A nanobody against an archaeal ferrous iron transport protein A

The nanobody covers a patch of strands and loops on ferrous iron transport protein A from Archaea, where exposed hydrophobic side chains lie beside arginines and the target's N-terminal segment. Nothing here has been assayed: the structures and all effects on binding are a model's predictions.

The target sequence is: MARIYGSQGALKMTVMSLDVVPEGSEARIVRIGGGRHVIMRLLAMGVTPGSLVRIISNKMHGPVVIEVRSVTIGIGRGIARKILVEVIR

The starting nanobody is: QVQLQESGGGLVQAGGSLRLSCTYSGQTSSVLGIGWFRQAPGKERETVATILLESGYAQYADAVKGRFTISRDNAKDTVYLEMNSLKPEDTAVYYCASLVLRNGELLPDNWGQGTQVTVSS

A model of the two together, with the target as the first chain:
Amino acid sequence: MARIYGSQGALKMTVMSLDVVPEGSEARIVRIGGGRHVIMRLLAMGVTPGSLVRIISNKMHGPVVIEVRSVTIGIGRGIARKILVEVIR
Amino acid sequence: QVQLQESGGGLVQAGGSLRLSCTYSGQTSSVLGIGWFRQAPGKERETVATILLESGYAQYADAVKGRFTISRDNAKDTVYLEMNSLKPEDTAVYYCASLVLRNGELLPDNWGQGTQVTVSS
Repeated sequence: MARIYGSQGALKMTVMSLDVVPEGSEARIVRIGGGRHVIMRLLAMGVTPGSLVRIISNKMHGPVVIEVRSVTIGIGRGIARKILVEVIR
Repeated sequence: QVQLQESGGGLVQAGGSLRLSCTYSGQTSSVLGIGWFRQAPGKERETVATILLESGYAQYADAVKGRFTISRDNAKDTVYLEMNSLKPEDTAVYYCASLVLRNGELLPDNWGQGTQVTVSS
């Protein structure tokens, strides 16, 4: 859980890498790390900062499967570790 | 390190408007967002608004929703706080701060020097 300041009605934001987000979570892309090539491929699939995604499948192995605008995308774990998301719920 | 500088503060009558600017520079690779905070005399510093720099996603404290707008101009490395319908209760020193990820939380890291906003009745 991301906490901006003390506990009184604080603005809260839980940020983590995509590879550790639980299945069933809804999240918003915060930042995509990696090289320009990776970023351009993700952009072509609709995965950009600000995009809303749902985690469909995230096992301890294999790709992280997300849904973006009704399209299902498999993200390799190496790339998923470089994607920061805010978990909304 | 990240350096931040606020500007735009001043004296304004209730109902008036001000726009604050926060220009940041330095080693910004770990900076995910910028926050505006305020501290009135004798009170703890409180969050006013935050913005994520890459997406533009903004959040606001309840006390300022509908009256204040945070925005960014990444080309100028500047974040703005447009303050409308100002009230005497908004009187405070306003600070901007870089926001970084630590242990799964977005927290202030570096702070500006502050700019005084005074709203007279």

Numbering runs sequentially along each chain, with no antibody scheme. Every change is made in the binder, on the best design so far, which I call the working design and which is initially the starting nanobody.

The first trial combines Y57A in CDR2 with P108R in CDR3, and predicted affinity falls. The binder's Tyr57 lies against target Met13 and Arg28, while its Pro108 only grazes target Ile4. The variant cannot be placed reliably. Losing the ring's packing could be responsible, but so could the added arginine.

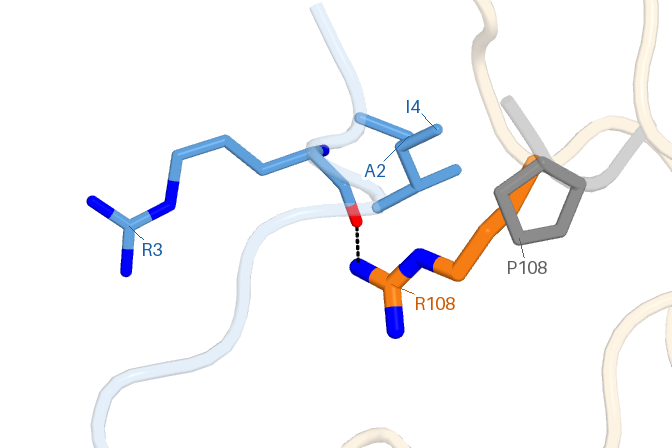
P108R near target Ala2, Arg3 and Ile4, with the old side chain gray, the new one orange and target residues blue. These views use one predicted model apiece and draw its polar contacts as dashes; the text follows the consensus of the predictions, so the two can differ.

Y57P alone also gives a poorer predicted binder, with no dependable pose. Proline cannot match the tyrosine's reach toward target Met13 and Arg28, and it removes a backbone NH and restricts the chain, which may distort CDR2.

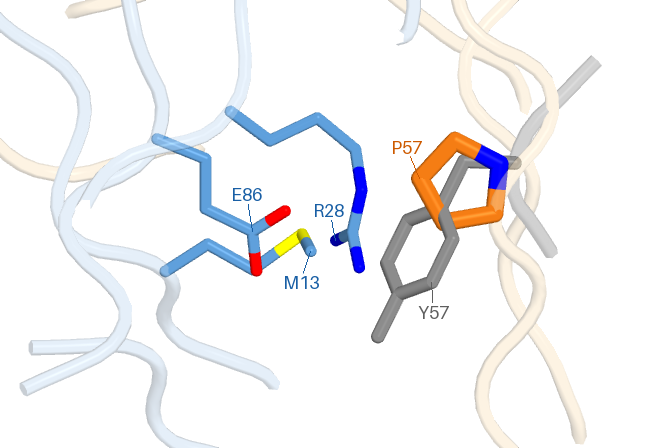
Y57P with target Met13, Arg28 and Glu86.

L52I, in CDR2, is expected to reduce affinity. The binder's Leu52 rests on target Met13 and Val30, and with isoleucine the docking becomes uncertain. The two residues are equally large and hydrophobic, so I infer that shape matters: isoleucine branches closer to the backbone.

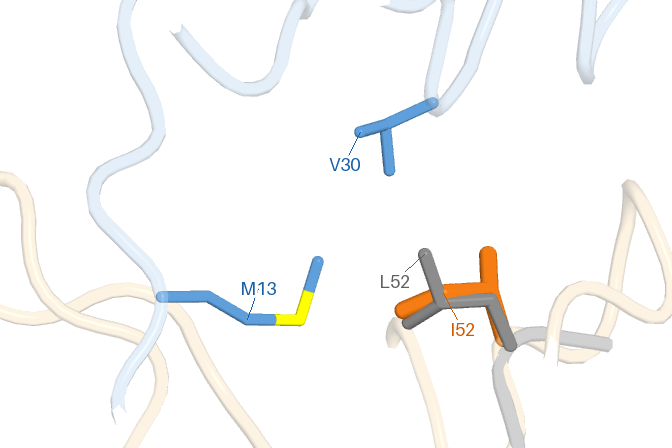
L52I beside target Met13 and Val30.

For Y57F together with L106Q in CDR3, the predicted effect is negative. Both original side chains touch target Met13, and no clear binding mode survives their replacement. One change removes a hydroxyl and the other puts a polar amide against methionine, and their costs cannot be separated.

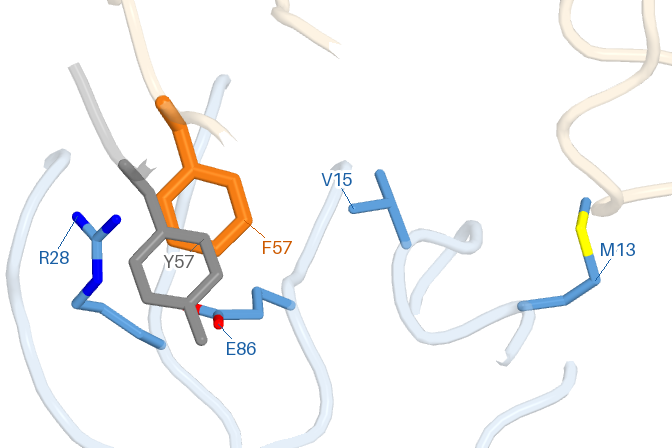
Y57F with target Met13, Val15, Arg28 and Glu86.

Pairing L52I with Q59F, both in CDR2, makes the nanobody less likely to bind, by the model. The binder's Gln59 only brushes target Leu11, Lys12 and Met13. Phenylalanine offers them more hydrophobic surface, yet the complex remains poorly defined, as with L52I alone.

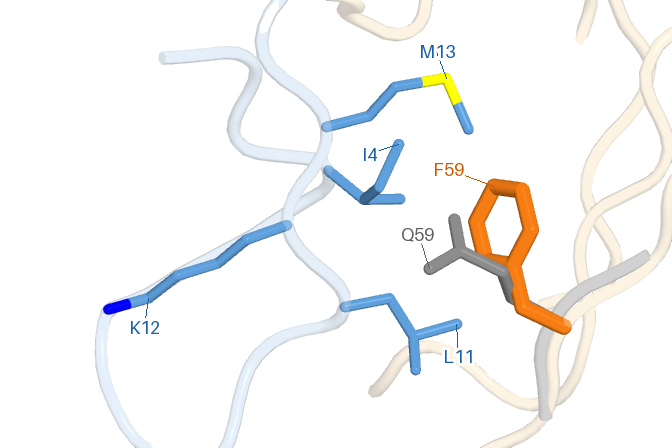
Q59F, laid onto the earlier design's pose, near target Leu11, Lys12 and Met13.

With L32F in CDR1 and L106S in CDR3, predicted affinity falls. The binder's Leu32 nestles against target Val30, Arg31 and Leu84, and its Leu106 covers target Met13. The model finds no convincing placement, perhaps because the ring crowds the first site or serine leaves the second underfilled.

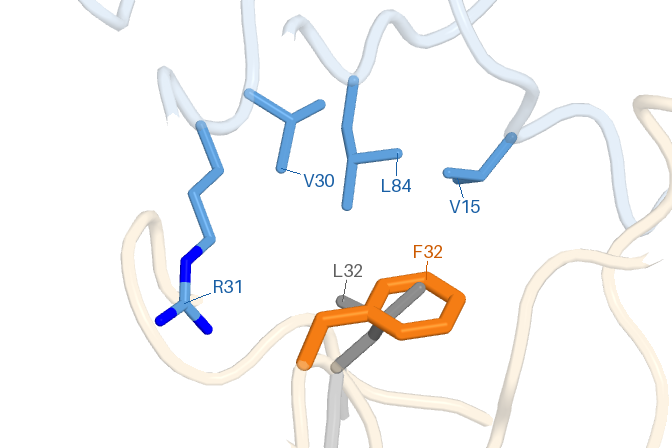
L32F among target Val15, Val30, Arg31 and Leu84.

T50N and Q59E, both in CDR2, make a poorer predicted binder. The original residues have only glancing contacts, Thr50 with target Leu11 and Gln59 with target Leu11 through Met13. Such light contacts do not explain why the pose becomes unreliable.

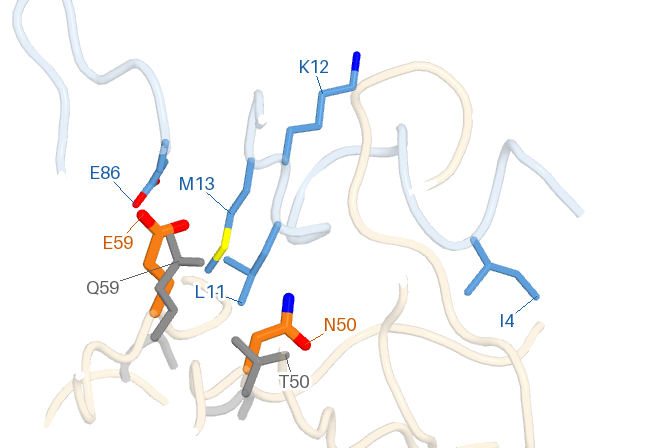
Q59E and T50N with target Leu11, Lys12 and Met13.

V31E in CDR1 and L107D in CDR3 leave predicted affinity about the same. The binder's Val31 makes a backbone hydrogen bond to target Arg31, and its Leu107 skims target Arg3. Neither acid keeps a steady target contact, which suggests that these interactions are dispensable here. The pair is not carried forward.

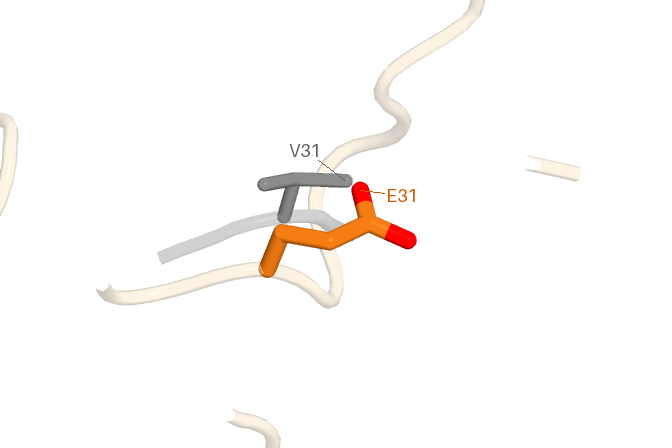
V31E, with no target residue close enough to be drawn.

S30D in CDR1 plus E105W in CDR3 is expected to reduce affinity. The binder's Ser30 and Glu105 just reach target Arg31 and Arg3, respectively. An acid is gained near one arginine and lost near the other, but the variant docks too uncertainly to show which matters.

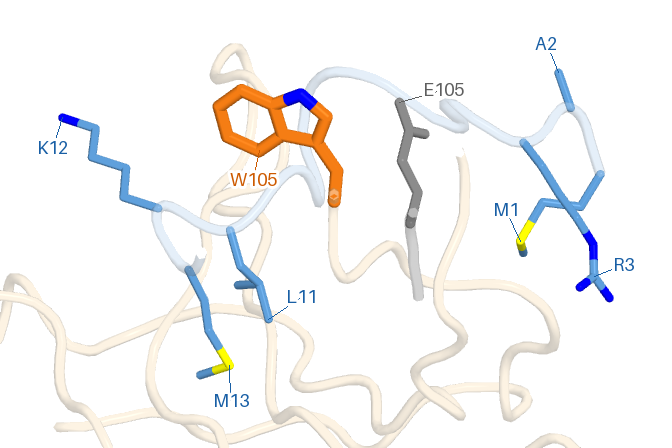
E105W with target Arg3, Leu11, Lys12 and Met13.

The predicted effect of S55W with Q59E, both in CDR2, is negative. The binder's small Ser55 sits against target Pro49, where tryptophan may not fit, and no trustworthy pose emerges. The new charge near target Leu11 could also contribute.

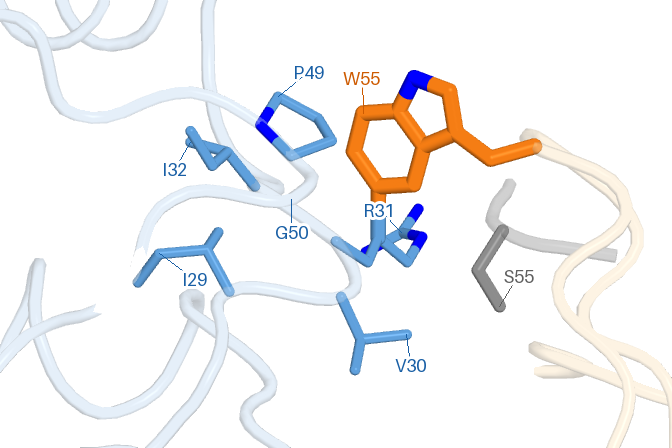
S55W near target Val30, Arg31, Pro49 and Gly50.

S55K by itself is less likely to bind, by the model, and again leaves the placement unresolved. Lysine brings length and positive charge to the serine's contact with target Pro49. Taken with the tryptophan variant, this suggests limited room, although charge may count too.

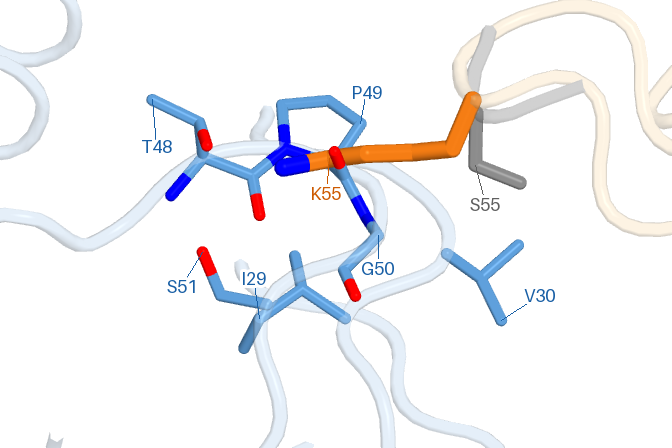
S55K, laid onto the earlier design's pose, near target Val30, Pro49 and Gly50.

Combining L101F and P108E in CDR3 lowers predicted affinity. The binder's Leu101 leans on target Val15, whereas its Pro108 scarcely meets target Ile4. The variant has no well-defined pose; the ring may be too bulky, or the loop may need its proline.

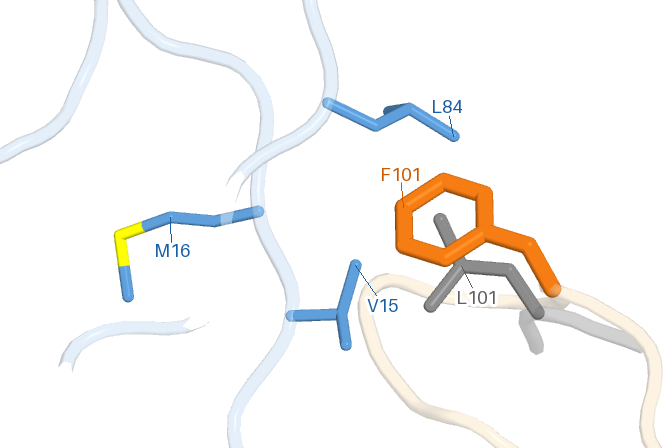
L101F with target Val15, Met16 and Leu84.

With S29I in CDR1 and E54D in CDR2, predicted affinity rises sharply. The binder's Ile29 retains the serine's backbone hydrogen bond to target Arg31. Its Asp54, like the glutamate, forms a salt bridge with that arginine and packs against it and target Pro49. The partners are unchanged, but the pose shifts. A shorter acid might seat the binder better, though neither change is tested alone. Both enter the working design.

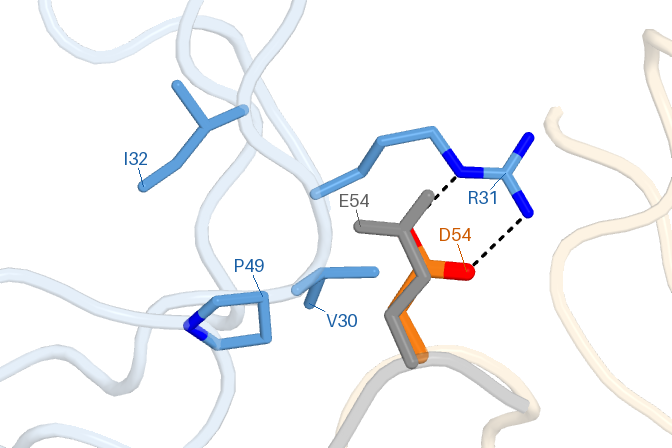
E54D beside target Val30, Arg31 and Pro49.

I29E makes essentially no difference to predicted affinity. The backbone hydrogen bond to target Arg31 persists, and the binder's framework Phe37 picks up target Tyr5. Since a hydrophobe and an acid serve about equally, this position probably works through its main chain, which hints that Asp54 mattered more in the previous trial. Ile29 stays.

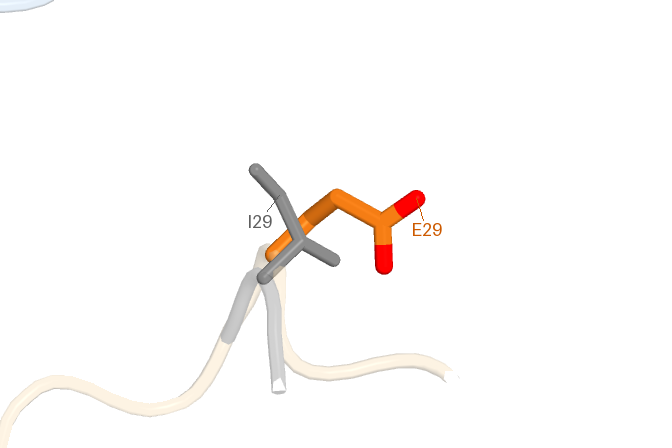
I29E, with no target residue near enough to be shown.

L101I with L106F, both in CDR3, yields a far poorer predicted binder. In the working design, Leu101 contacts target Val15, and Leu106 both packs against target Met13 and hydrogen-bonds to it, backbone to backbone. The variant cannot be docked with any assurance. Both changes preserve hydrophobicity, so altered shape seems the likelier cause.

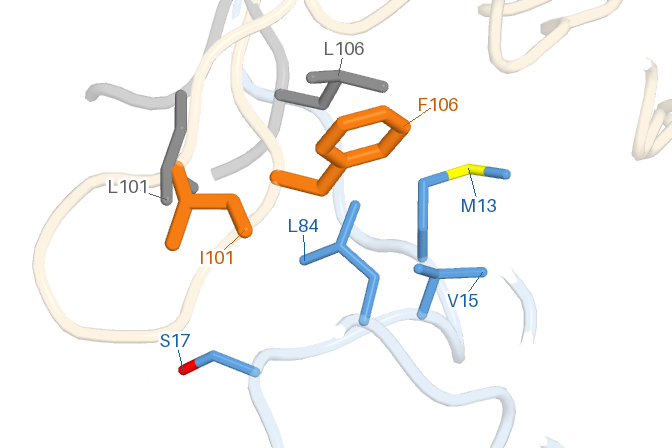
L106F and L101I with target Met13, Val15, Ser17 and Leu84.

L101V is expected to enhance affinity. The binder's valine still packs against target Val15, so the contacts alone do not explain the gain. A smaller side chain may let CDR3 settle closer, which would fit the poorer phenylalanine and isoleucine variants, although each carried a second change. Val101 joins the working design.

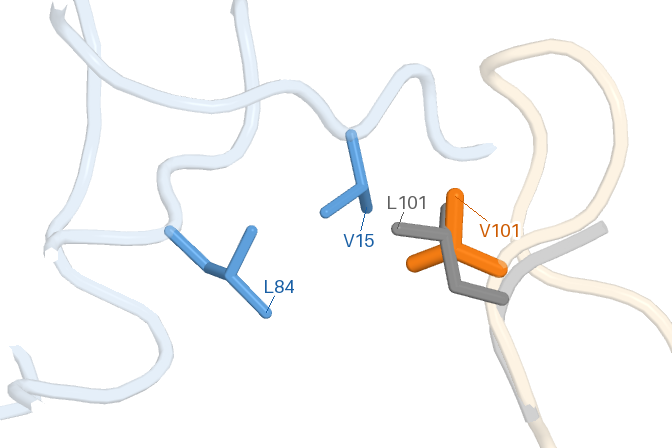
L101V next to target Val15 and Leu84.

Y57R in CDR2 with L107E in CDR3 gives a better predicted binder. The binder's Tyr57 packs against target Met13 and Arg28 and by now also hydrogen-bonds to the latter. Arg57 gives up that bond and the methionine contact, still lies against target Arg28 despite their like charges, and forms a salt bridge with target Glu86. The binder's Glu107 grazes target Tyr5, where leucine had no steady partner. The salt bridge is a plausible source of the gain, but the changes are not separated, and both are kept.

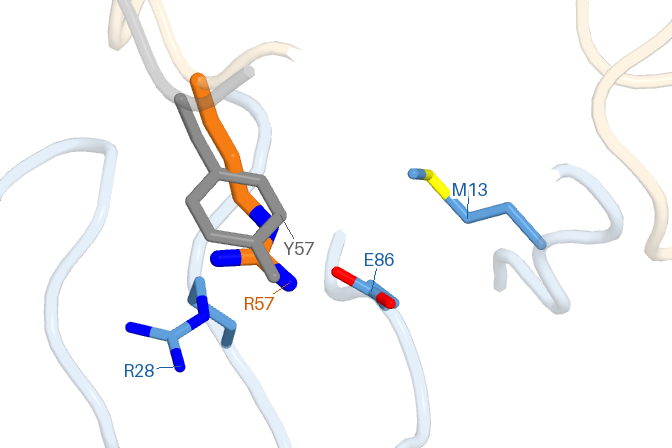
Y57R with target Met13, Arg28 and Glu86.

When T50N is combined with D54K in CDR2, predicted affinity falls steeply. The binder's Thr50 has no lasting target contact, while its Asp54 pairs with target Arg31 and touches target Pro49. No credible pose remains. Replacing that salt bridge with repulsion is the obvious suspect, though T50N also appeared in an earlier variant with lower predicted affinity.

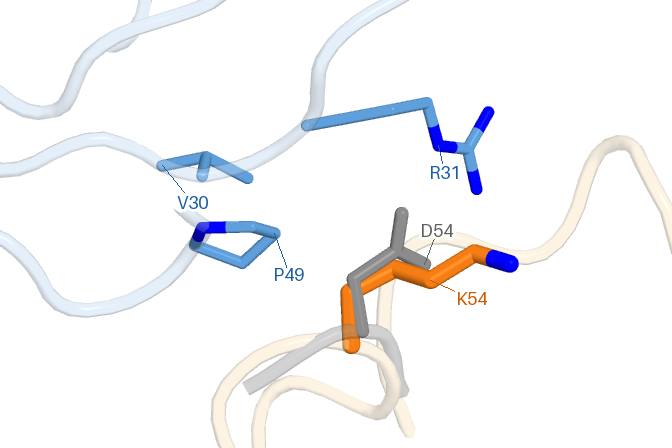
D54K near target Val30, Arg31 and Pro49.

For L106F alone, the predicted effect is negative. The binder's Leu106 packs against target Met13 and makes backbone hydrogen bonds to it and to target Tyr5. Phenylalanine packs against target Leu11 and Met13 but loses those bonds. The binder's Phe37, Leu99 and Pro108 gain contact with target Leu11 as its Thr47 loses it. Its Leu52 also leaves target Val30, and the salt bridge from its Arg57 to target Glu86 breaks. The larger ring appears to gain packing at the expense of the interface's alignment, and the leucine stays.

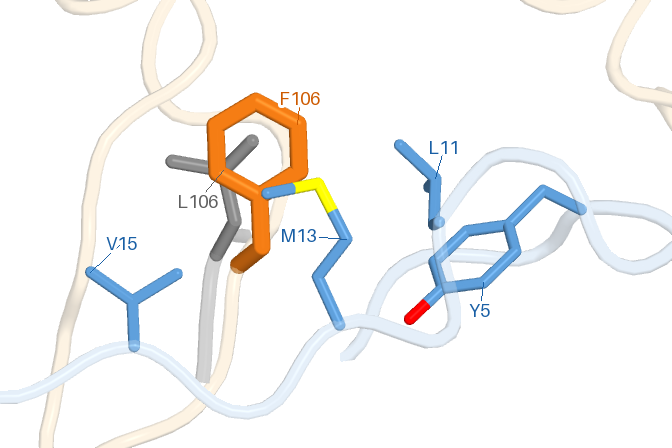
L106F among target Tyr5, Leu11, Met13 and Val15.

The best design overall carries S29I, E54D, Y57R, L101V and L107E. It is a far better predicted binder than the starting nanobody, and its interface is modelled with confidence.

Its sequence is: QVQLQESGGGLVQAGGSLRLSCTYSGQTISVLGIGWFRQAPGKERETVATILLDSGRAQYADAVKGRFTISRDNAKDTVYLEMNSLKPEDTAVYYCASLVVRNGELEPDNWGQGTQVTVSS

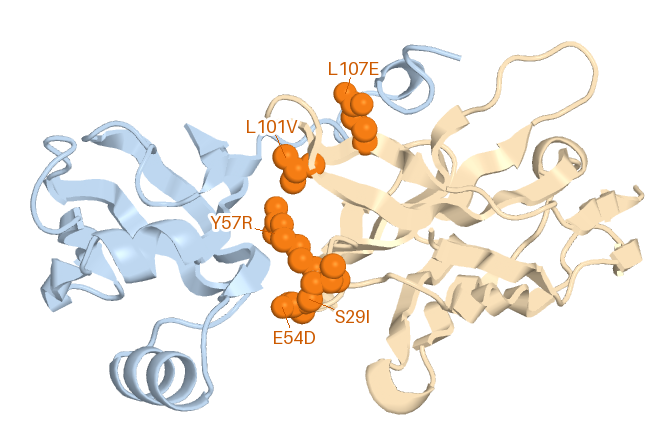
The whole final complex, with the target pale blue, the binder pale orange and side chains that differ from the start as orange spheres.

For this target, the predictions favor closely fitted aliphatic side chains over the hydrophobic patch: binder Leu52 on target Met13 and Val30, binder Leu106 on target Met13, and a compact binder Val101 on target Val15. The binder's Leu32 completes the cover over target Val30 and Leu84. Backbone pairing of binder Gly104 and Leu106 with target Val15 and Met13 appears to hold CDR3 in register, while the binder's framework Phe37, Thr47 and Trp111 meet the target's N-terminal segment.

Around that patch, the favored design has complementary charges, with a short acid at binder position 54 for target Arg31 and an arginine at binder position 57 for target Glu86, although each arrived with another change. A small residue seems to suit binder position 55 against target Pro49, whereas binder positions 29, 31 and 107 look tolerant. The predictions argue against isoleucine at binder position 52, lysine at 55, proline at 57 and phenylalanine at 106 and, less directly, against positive charge at 54 or extra bulk at 32 and 101.